# Side-chain swaps in an antibody Fv directed at a Tropicibacter AsnC family protein

The site on this AsnC family protein from Tropicibacter posed a problem of mixed chemistry. Alanine, leucine and tyrosine side chains lay among acidic and basic groups, so a binder had to cover nonpolar surface while leaving the neighboring charges with partners or access to water. All complexes described here were modeled, and every binding outcome was a prediction drawn from them rather than a measurement.

Target sequence, possibly one domain of the protein: MTCVFIQIRCKPGTAYRVAGDIALREIHSELYSTSGEYDLLVKLYIPEGEDVGKYINDQLLDIEGIERTLTTLTFRAF

Starting Fv: VH: QVKLVESGGGVVQPGRSLRLSCEASGFTSSVSFRHWVRQAPGKGLEWVAVIDEDAEYLYYADSVKGRFTISRDNSKNTVFMQMDSLRAEDTAVYYCHRKEIGPRGYFWYWGQGTLVTVSS VL: DIQMTQSPSTLSASVGDRVTITCRASQSVRNFLAWYQQKAGKAPKLLIYKGSYLKSGVPSRFSGSGSETDFTLTISSLQPDDVATYYCQQEKYKARTFGQGTKVEIK

A model of the two together, with the target as the first chain:
């Protein structure tokens, strides 16, 4: 499994509803509200050999209230 | 070892109450929902209720809404389901269910089930 | 709550036959669909998650396809160990509804 992190910026006033919608899908290993430019941080594990962009879109991007995402791929855990 | 254990099943008359428990051990992830799923004798699976770790996201099947209350005690790693105003159609084996997601993949965990019989 | 309808209710086939079970949702569940196998007296066992992903350790003769409202579980060559009841479950909505089940038997 490949580990990725996704920072999510939500429309004003929607961050906790968006978090609930993500949580309901049970696709994450970790999910946090965060300060700064982004509102949420999602940790995912993606099956080996999958198109990362497509997998993330299939799981997340029909959720209303998401304005922007920033995906960080990881290569190694220490 | 990773384990879910249900308890609290029994035989009760209609209109009475029971409290089910689901104790979890060996899990490392804290962000997973805990589900109750039931199966009446000779029938299919029916999803009943869900609670998240913080008890902020709760939802019930229409068939039990208003009668069943899901709760949790994180100091004991235990989810409860208070079943009030029990009916004959609530007779079932009740399973506790949870997922764990990590570097090795997605894992689905089920308890052994606890039998609830509602009969006169 | 959304309705999940499986077809057929009961299926009888010979060892080595290709077996197909369908599941239809009353509204789109995208790819948020799981397939379970349940043997008598046991808890359900996951076969397929997210519509088409085979769970680790499940034989490759099992496959899942479909999206939105119409889904299919296929067993490419039925084996004696596959005698069980199979359930679909949608996981898009809060009420995680199951199909009514399909009992698979060997002739």
């Amino acid at each position: 499994m490949t580990c990725v992190f996704i920072q999510i910026r939500c429309k004003p006033g929607t961050a906790y509803r968006v978090a609930g919608d993500i949580a309901l899908r049970e696709i994450h290993s970790e999910l946090y509200s965060t300060s700064g430019e982004y509102d949420l941080l999602v940790k995912l594990y993606i099956p080996e050999g999958e198109d990362v962009g497509k997998y993330i879109n299939d799981q997340l991007l029909d959720i209303e209230g998401i304005e922007r995402t920033l995906t960080t791929l990881t290569f190694r855990a220490f | 070892q990773v384990k879910l254990v249900e308890s609290g099943g029994g035989v009760v008359q209609p209109g009475r109450s029971l409290r089910l428990s689901c104790e979890a051990s060996g899990f490392t992830s804290s962000v997973s929902f805990r589900h109750w799923v039931r199966q009446a004798p000779g029938k299919g699976l029916e999803w009943v209720a869900v609670i998240d770790e913080d008890a902020e996201y709760l939802y019930y099947a229409d068939s039990v809404k208003g009668r069943f209350t899901i709760s949790r005690d994180n100091s004991k790693n235990t989810v409860f389901m208070q079943m009030d105003s029990l009916r004959a159609e609530d007779t079932a084996v009740y399973y506790c269910h949870r997922k764990e997601i990590g570097p090795r993949g997605y894992f689905w965990y089920w308890g052994q089930g606890t039998l609830v019989t509602v009969s006169s | 709550d959304i309705q999940m309808t499986q077809s057929p209710s009961t299926l009888s086939a010979s060892v080595g036959d290709r077996v197909t079970i369908t599941c239809r949702a009353s509204q789109s569940v995208r790819n948020f669909l799981a397939w379970y196998q349940q043997k008598a007296g046991k808890a359900p066992k996951l076969l397929i998650y997210k519509g088409s992903y085979l769970k680790s350790g499940v034989p490759s003769r099992f496959s899942g396809s479909g999206s939105e409202t119409d889904f299919t579980l296929t067993i490419s060559s039925l084996q004696p160990d596959d005698v069980a009841t199979y359930y679909c479950q949608q996981e898009k909505y809060k009420a995680r509804t199951f199909g009514q089940g399909t009992k698979v038997e060997i002739k």

Binder residues carry the prefix H: (heavy chain) or L: (light chain), and target residues have none. Numbering is sequential along each chain and follows no antibody scheme. Each step was compared with the parent sequence, meaning the best design up to that point.

In the starting model, target E26 lay near the center of the site, forming salt bridges with H:K99 and L:R96. CDR-H2 met the helix running through Y16 and L24, CDR-H3 reached M1 and Y45, and the light chain faced R25, D58, Q59 and D62.

## The flank around M1, Y45 and Y55

In step 1, the sequence containing L:Y53F was predicted to bind the target with unchanged tightness. The CDR-L2 tyrosine had rested against E50 and Y55, and phenylalanine preserved both contacts while also reaching P47. The hydroxyl seemed dispensable in this setting, but removing it offered no advantage, and the swap was not retained.

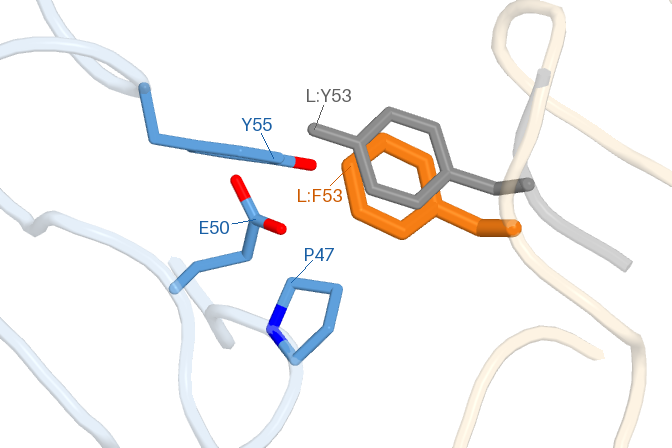
L:Y53F beside P47, E50 and Y55, with the old side chain in gray, the new one in orange and target residues in blue. In every panel, a dashed line is a polar contact in that particular model; some don't hold up in repeat predictions, and the text doesn't count them.

With H:G105L in place in step 2, predicted binding fell. Both glycine and leucine at this CDR-H3 position only grazed M1, while L:K50 lost its hydrogen bond to the R25 backbone. Glycine can adopt backbone angles unfavorable to other residues, so leucine may have strained the loop without adding useful packing. Glycine was kept.

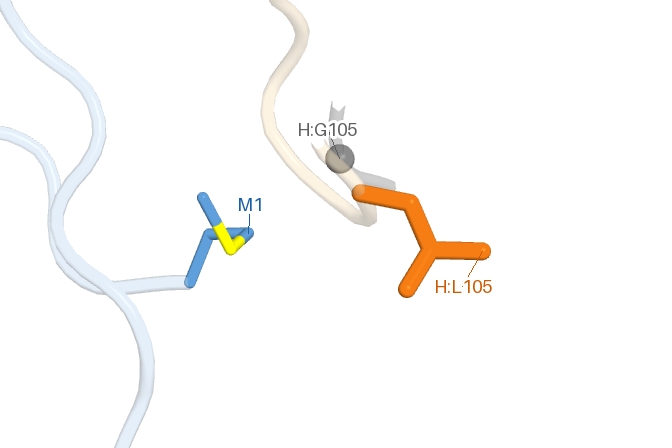
H:G105L near target M1.

H:G102N, in step 3, was likely a wash by prediction. Asparagine, like the glycine it replaced in CDR-H3, made only marginal contact with M1 and Y45, and its amide found no hydrogen-bond partner on the target. The salt bridge between L:K92 and D62 disappeared with no evident net cost. The parent sequence stood.

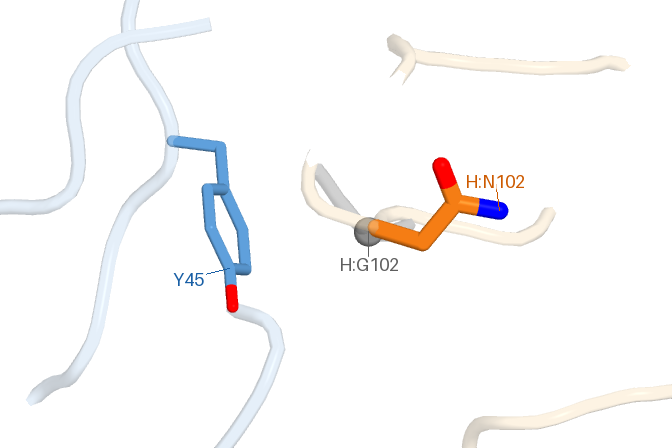
H:G102N near target Y45.

## CDR-H1 and the segment from A23 to S29

In step 4, the model gave the sequence containing H:V31T about the same affinity as the parent sequence. Valine had leaned on H28, whereas the similarly shaped threonine formed a hydrogen bond to the S29 backbone. A small nonpolar contact was apparently traded for a polar one of comparable value, and valine stayed.

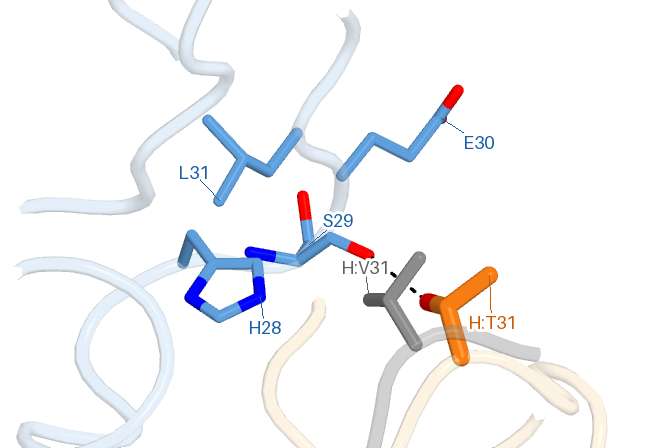
H:V31T with target H28, S29, E30 and L31.

With H:F33V in place in step 5, computed binding rose. Phenylalanine had covered A23, L24 and E26, while valine retained only E26. Neighboring residues, however, gained contacts: H:V50 settled against L24, H:E53 hydrogen-bonded to H28, and H:Y57 packed against Y16. The H:V31 contact with H28, the H:K99 salt bridge to E26 and the L:K50 bond to the R25 backbone were lost.

The large ring had plausibly kept CDR-H2 from seating well, so that a smaller side chain improved the overall fit while touching less of the target itself. H:F33V entered the parent sequence.

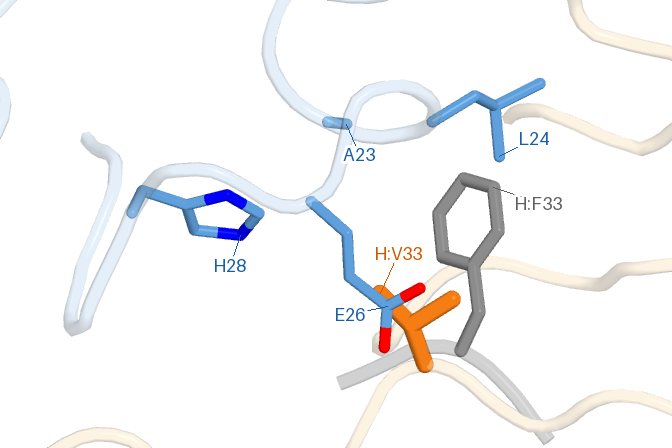
H:F33V with target A23, L24, E26 and H28.

## CDR-H2 and the helix from Y16 to L24

Step 6 combined H:Y57S with H:P103I, and the pair was predicted to be a wash. H:Y57 had hydrogen-bonded to the Y16 backbone and lain across Y16, A19, G20 and L24, of which serine kept only the G20 and L24 contacts. In CDR-H3, isoleucine reproduced proline's packing on Y45 and its backbone hydrogen bond with M1.

Elsewhere, H:Y106 lost hydrogen bonds to Y55 and the Y45 backbone, and L:R96 lost one to the R25 backbone. The contacts did not explain why these losses were tolerated, and the effects of the two swaps could not be separated. Neither was carried forward.

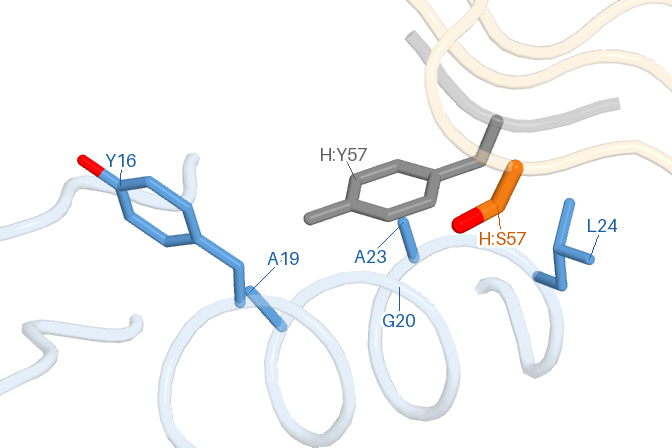
H:Y57S against target Y16, A19, G20, A23 and L24.

In step 7, the sequence containing H:L58T was expected to bind as tightly as the parent sequence. Leucine and threonine both lay at the fringe of L24, where a change in size and polarity presumably mattered little. The swap was not adopted at this step.

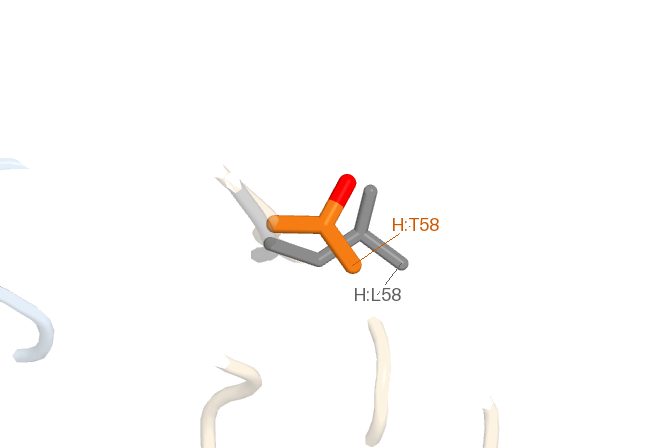
H:L58T, with no target residue close enough to be drawn.

With H:Y57F and H:L58T in place together in step 8, predicted binding rose. Phenylalanine gave up the hydrogen bond to the Y16 backbone, but held the packing on Y16, A19, G20 and L24 and extended it to A23. H:T58 remained peripheral to L24.

Because H:L58T alone had been neutral in the same background, H:Y57F was the likelier source of the gain, although it was not tested singly. Glycine and alanines leave a shallow, nonpolar face on a helix, and a ring freed from positioning a hydroxyl may have lain on it more comfortably. Both swaps joined the parent sequence.

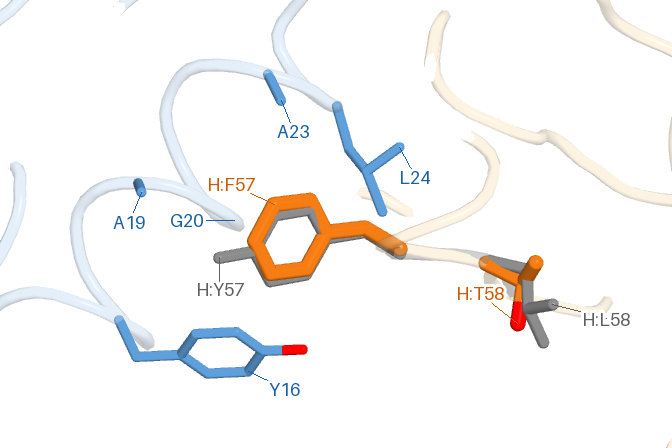
H:Y57F and H:L58T, with target Y16, A19, G20, A23 and L24.

## The surfaces on either side of R25

L:F32N, in step 9, was predicted to be an improvement. The CDR-L1 phenylalanine had pressed against R25, I27, D58 and Q59, a largely polar group, whereas asparagine hydrogen-bonded to Q59. L:K92 gained a bond to the D58 backbone, although it also drew close to the like charge of R25, and H:Y106 gained packing on P47. L:R30 lost its packing and salt bridge with D62, and H:I101 lost a backbone hydrogen bond to S29.

A small amide probably suited this patch better than a ring that shielded polar groups without bonding to them. L:F32N became part of the parent sequence.

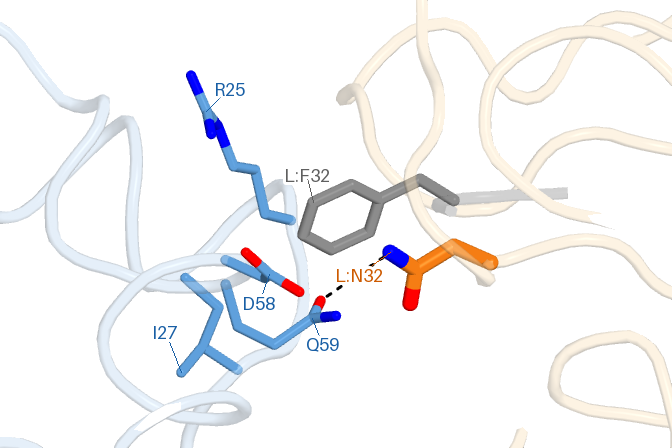
L:F32N among target R25, I27, D58 and Q59.

In step 10, the sequence containing H:I101L bound with unchanged tightness in the model. Isoleucine in CDR-H3 had only skirted E26, H28, S29 and Y45. Leucine made firmer contact with Y45, but H:K99 no longer packed against E26. These changes may have offset each other, and isoleucine was retained.

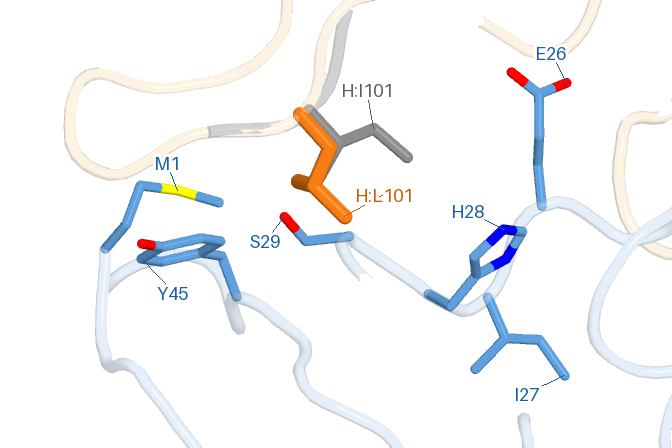
H:I101L with target M1, E26, I27, H28, S29 and Y45.

With H:F57G in place in step 11, computed binding fell. The ring's coverage of the helix from Y16 to L24 shrank to a glancing contact with L24, and L:Y93 and L:R96 both lost their packing on R25. New contacts from H:I101 to I27 and the S29 backbone, and from L:K50 to Q59, evidently did not compensate.

The result supported a role for nonpolar packing by phenylalanine, though added flexibility from glycine could also have contributed. Ring size alone could not explain this position, since the serine-containing pair in step 6 had matched tyrosine. H:F57 was kept.

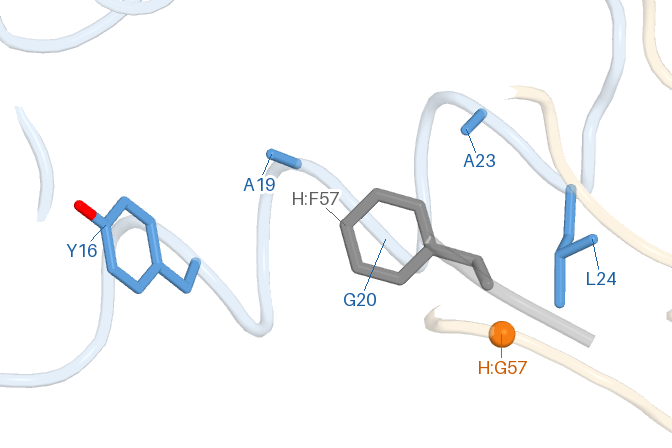
H:F57G against target Y16, A19, G20, A23 and L24.

## The CDR-H3 tip and the edge at Y45 and P47

Step 12 paired H:P103L with L:Y53I, which the prediction marked as a likely wash. Leucine rested on Y45 as proline had. L:Y53 had by then been packing on P47 and E50 and hydrogen-bonding to E50, whereas isoleucine only brushed P47. H:Y106 also lost its P47 contact. This edge seemed to tolerate thinner packing, although compensation between the swaps could not be excluded. Neither was kept.

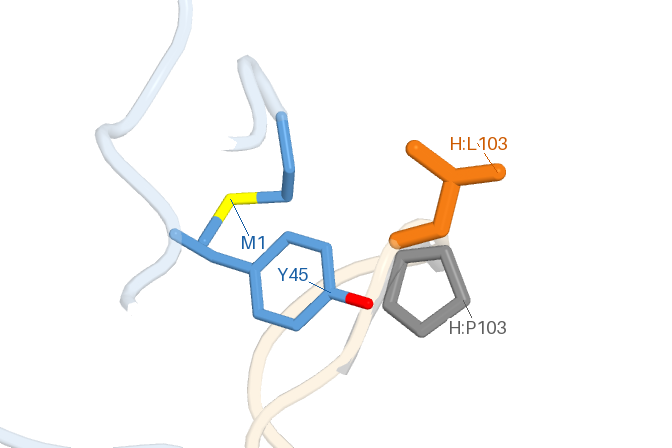
H:P103L near target M1 and Y45.

In step 13, the sequence containing H:P103E was predicted to bind no more or less tightly than the parent sequence. Glutamate preserved the Y45 contact and formed no salt bridge. Its methylene groups may have supplied the packing while the carboxylate stayed solvated. Proline remained.

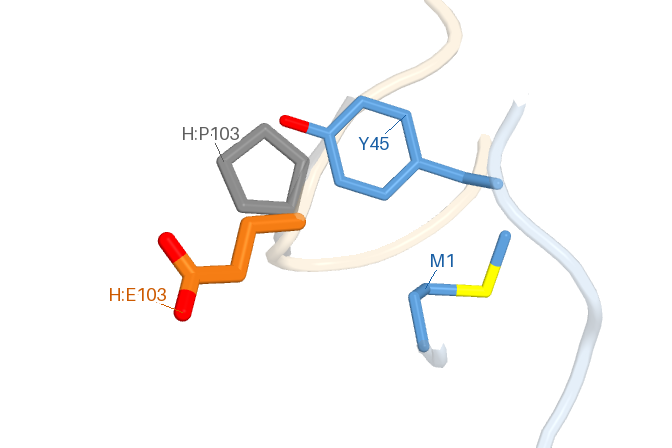
H:P103E near target M1 and Y45.

With H:R104G in place in step 14, modeled binding stayed level. Arginine had made only a faint contact with M1, as did glycine. The long, charged side chain therefore appeared to contribute little to recognition, and the parent sequence was left unchanged.

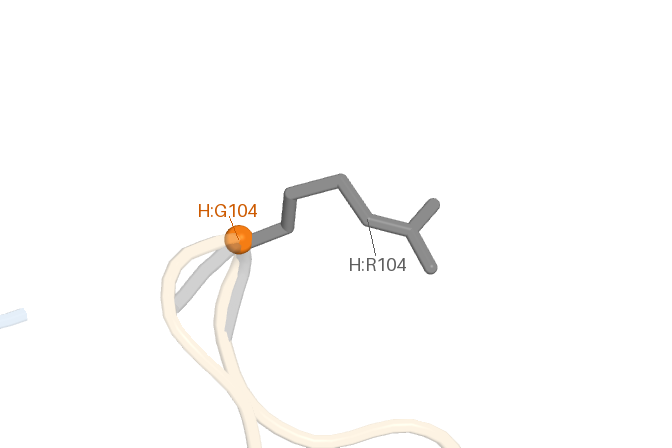
H:R104G, with no target residue close enough to be drawn.

H:P103K, in step 15, was computed to be a wash. Lysine took over proline's packing on Y45 and was not adopted. Since opposite charges gave the same outcome here, and the pairs containing isoleucine or leucine were also neutral, Y45 seemed to accept a range of side chains with some aliphatic surface.

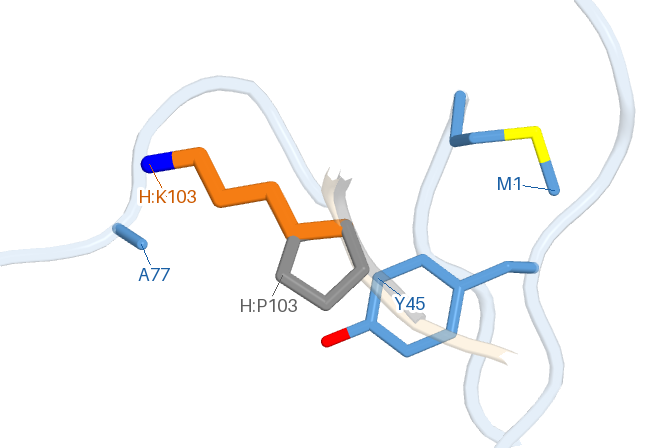
H:P103K with target M1, Y45 and A77.

## CDR-L3 and the acidic patch at D58 and D62

In step 16, the sequence containing L:K92Q was predicted to bind the target more loosely. Lysine had formed a salt bridge with D62 and a hydrogen bond to the D58 backbone, despite lying near R25. Glutamine removed that like-charge encounter but offered only a neutral hydrogen bond to D62. Packing of H:Y106 on P47 and of L:Y93 on R25 was also lost.

The lysine's attractions apparently outweighed its repulsion. Its salt bridge had vanished without penalty in step 3, but may have mattered more once L:R30 had released D62 in step 9. Lysine was retained.

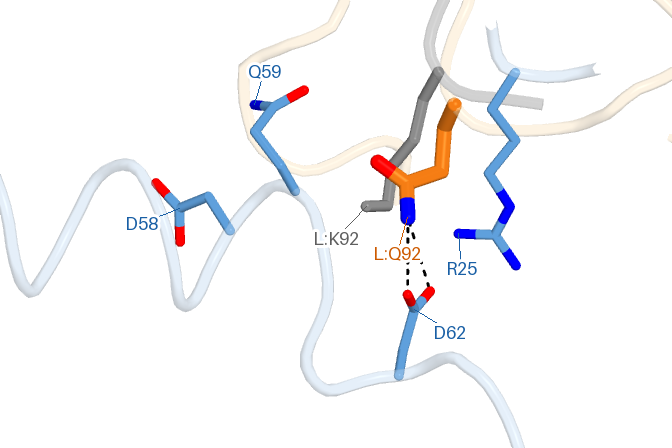
L:K92Q with target R25, D58, Q59 and D62.

## The resulting interface

The best design overall was the parent sequence established in step 9, carrying H:F33V, H:Y57F, H:L58T and L:F32N. It was predicted to bind far better than the starting Fv, and its interface was modeled with confidence.

Final Fv: VH: QVKLVESGGGVVQPGRSLRLSCEASGFTSSVSVRHWVRQAPGKGLEWVAVIDEDAEFTYYADSVKGRFTISRDNSKNTVFMQMDSLRAEDTAVYYCHRKEIGPRGYFWYWGQGTLVTVSS VL: DIQMTQSPSTLSASVGDRVTITCRASQSVRNNLAWYQQKAGKAPKLLIYKGSYLKSGVPSRFSGSGSETDFTLTISSLQPDDVATYYCQQEKYKARTFGQGTKVEIK

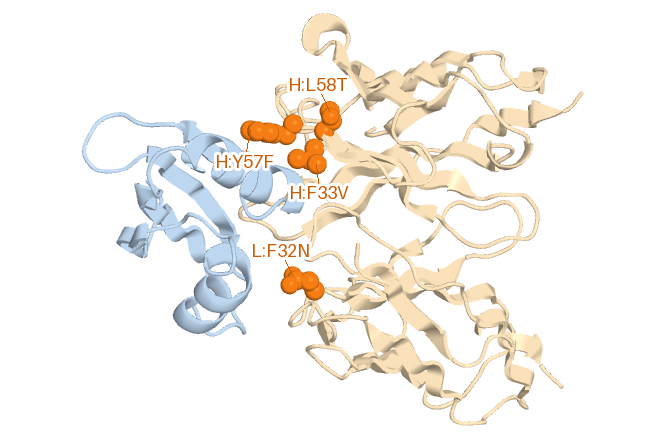
The whole final complex, with the target in pale blue, the binder in pale orange and side chains that differ from the start as orange spheres.

The predictions favored a nonpolar ring, H:F57, across the helix face from Y16 to L24, and a compact side chain, H:V33, beside E26, which apparently let H:V50 reach L24 and H:E53 reach H28. On the polar side, they favored the small amide of L:N32 at Q59 and the positive charge of L:K92 at D62. The final model also paired L:R96 with E26 and L:R30 with D58, and placed H:Y106 against M1, P47 and Y55, although none of these binder positions was varied.

The swaps tried at H:31, H:58, H:101 through H:104 and L:53 offered no predicted gain of their own. By the same predictions, the features to avoid were bulky rings at H:33 and L:32, glycine at H:57, leucine in place of H:G105, and a neutral glutamine in place of the lysine at L:92.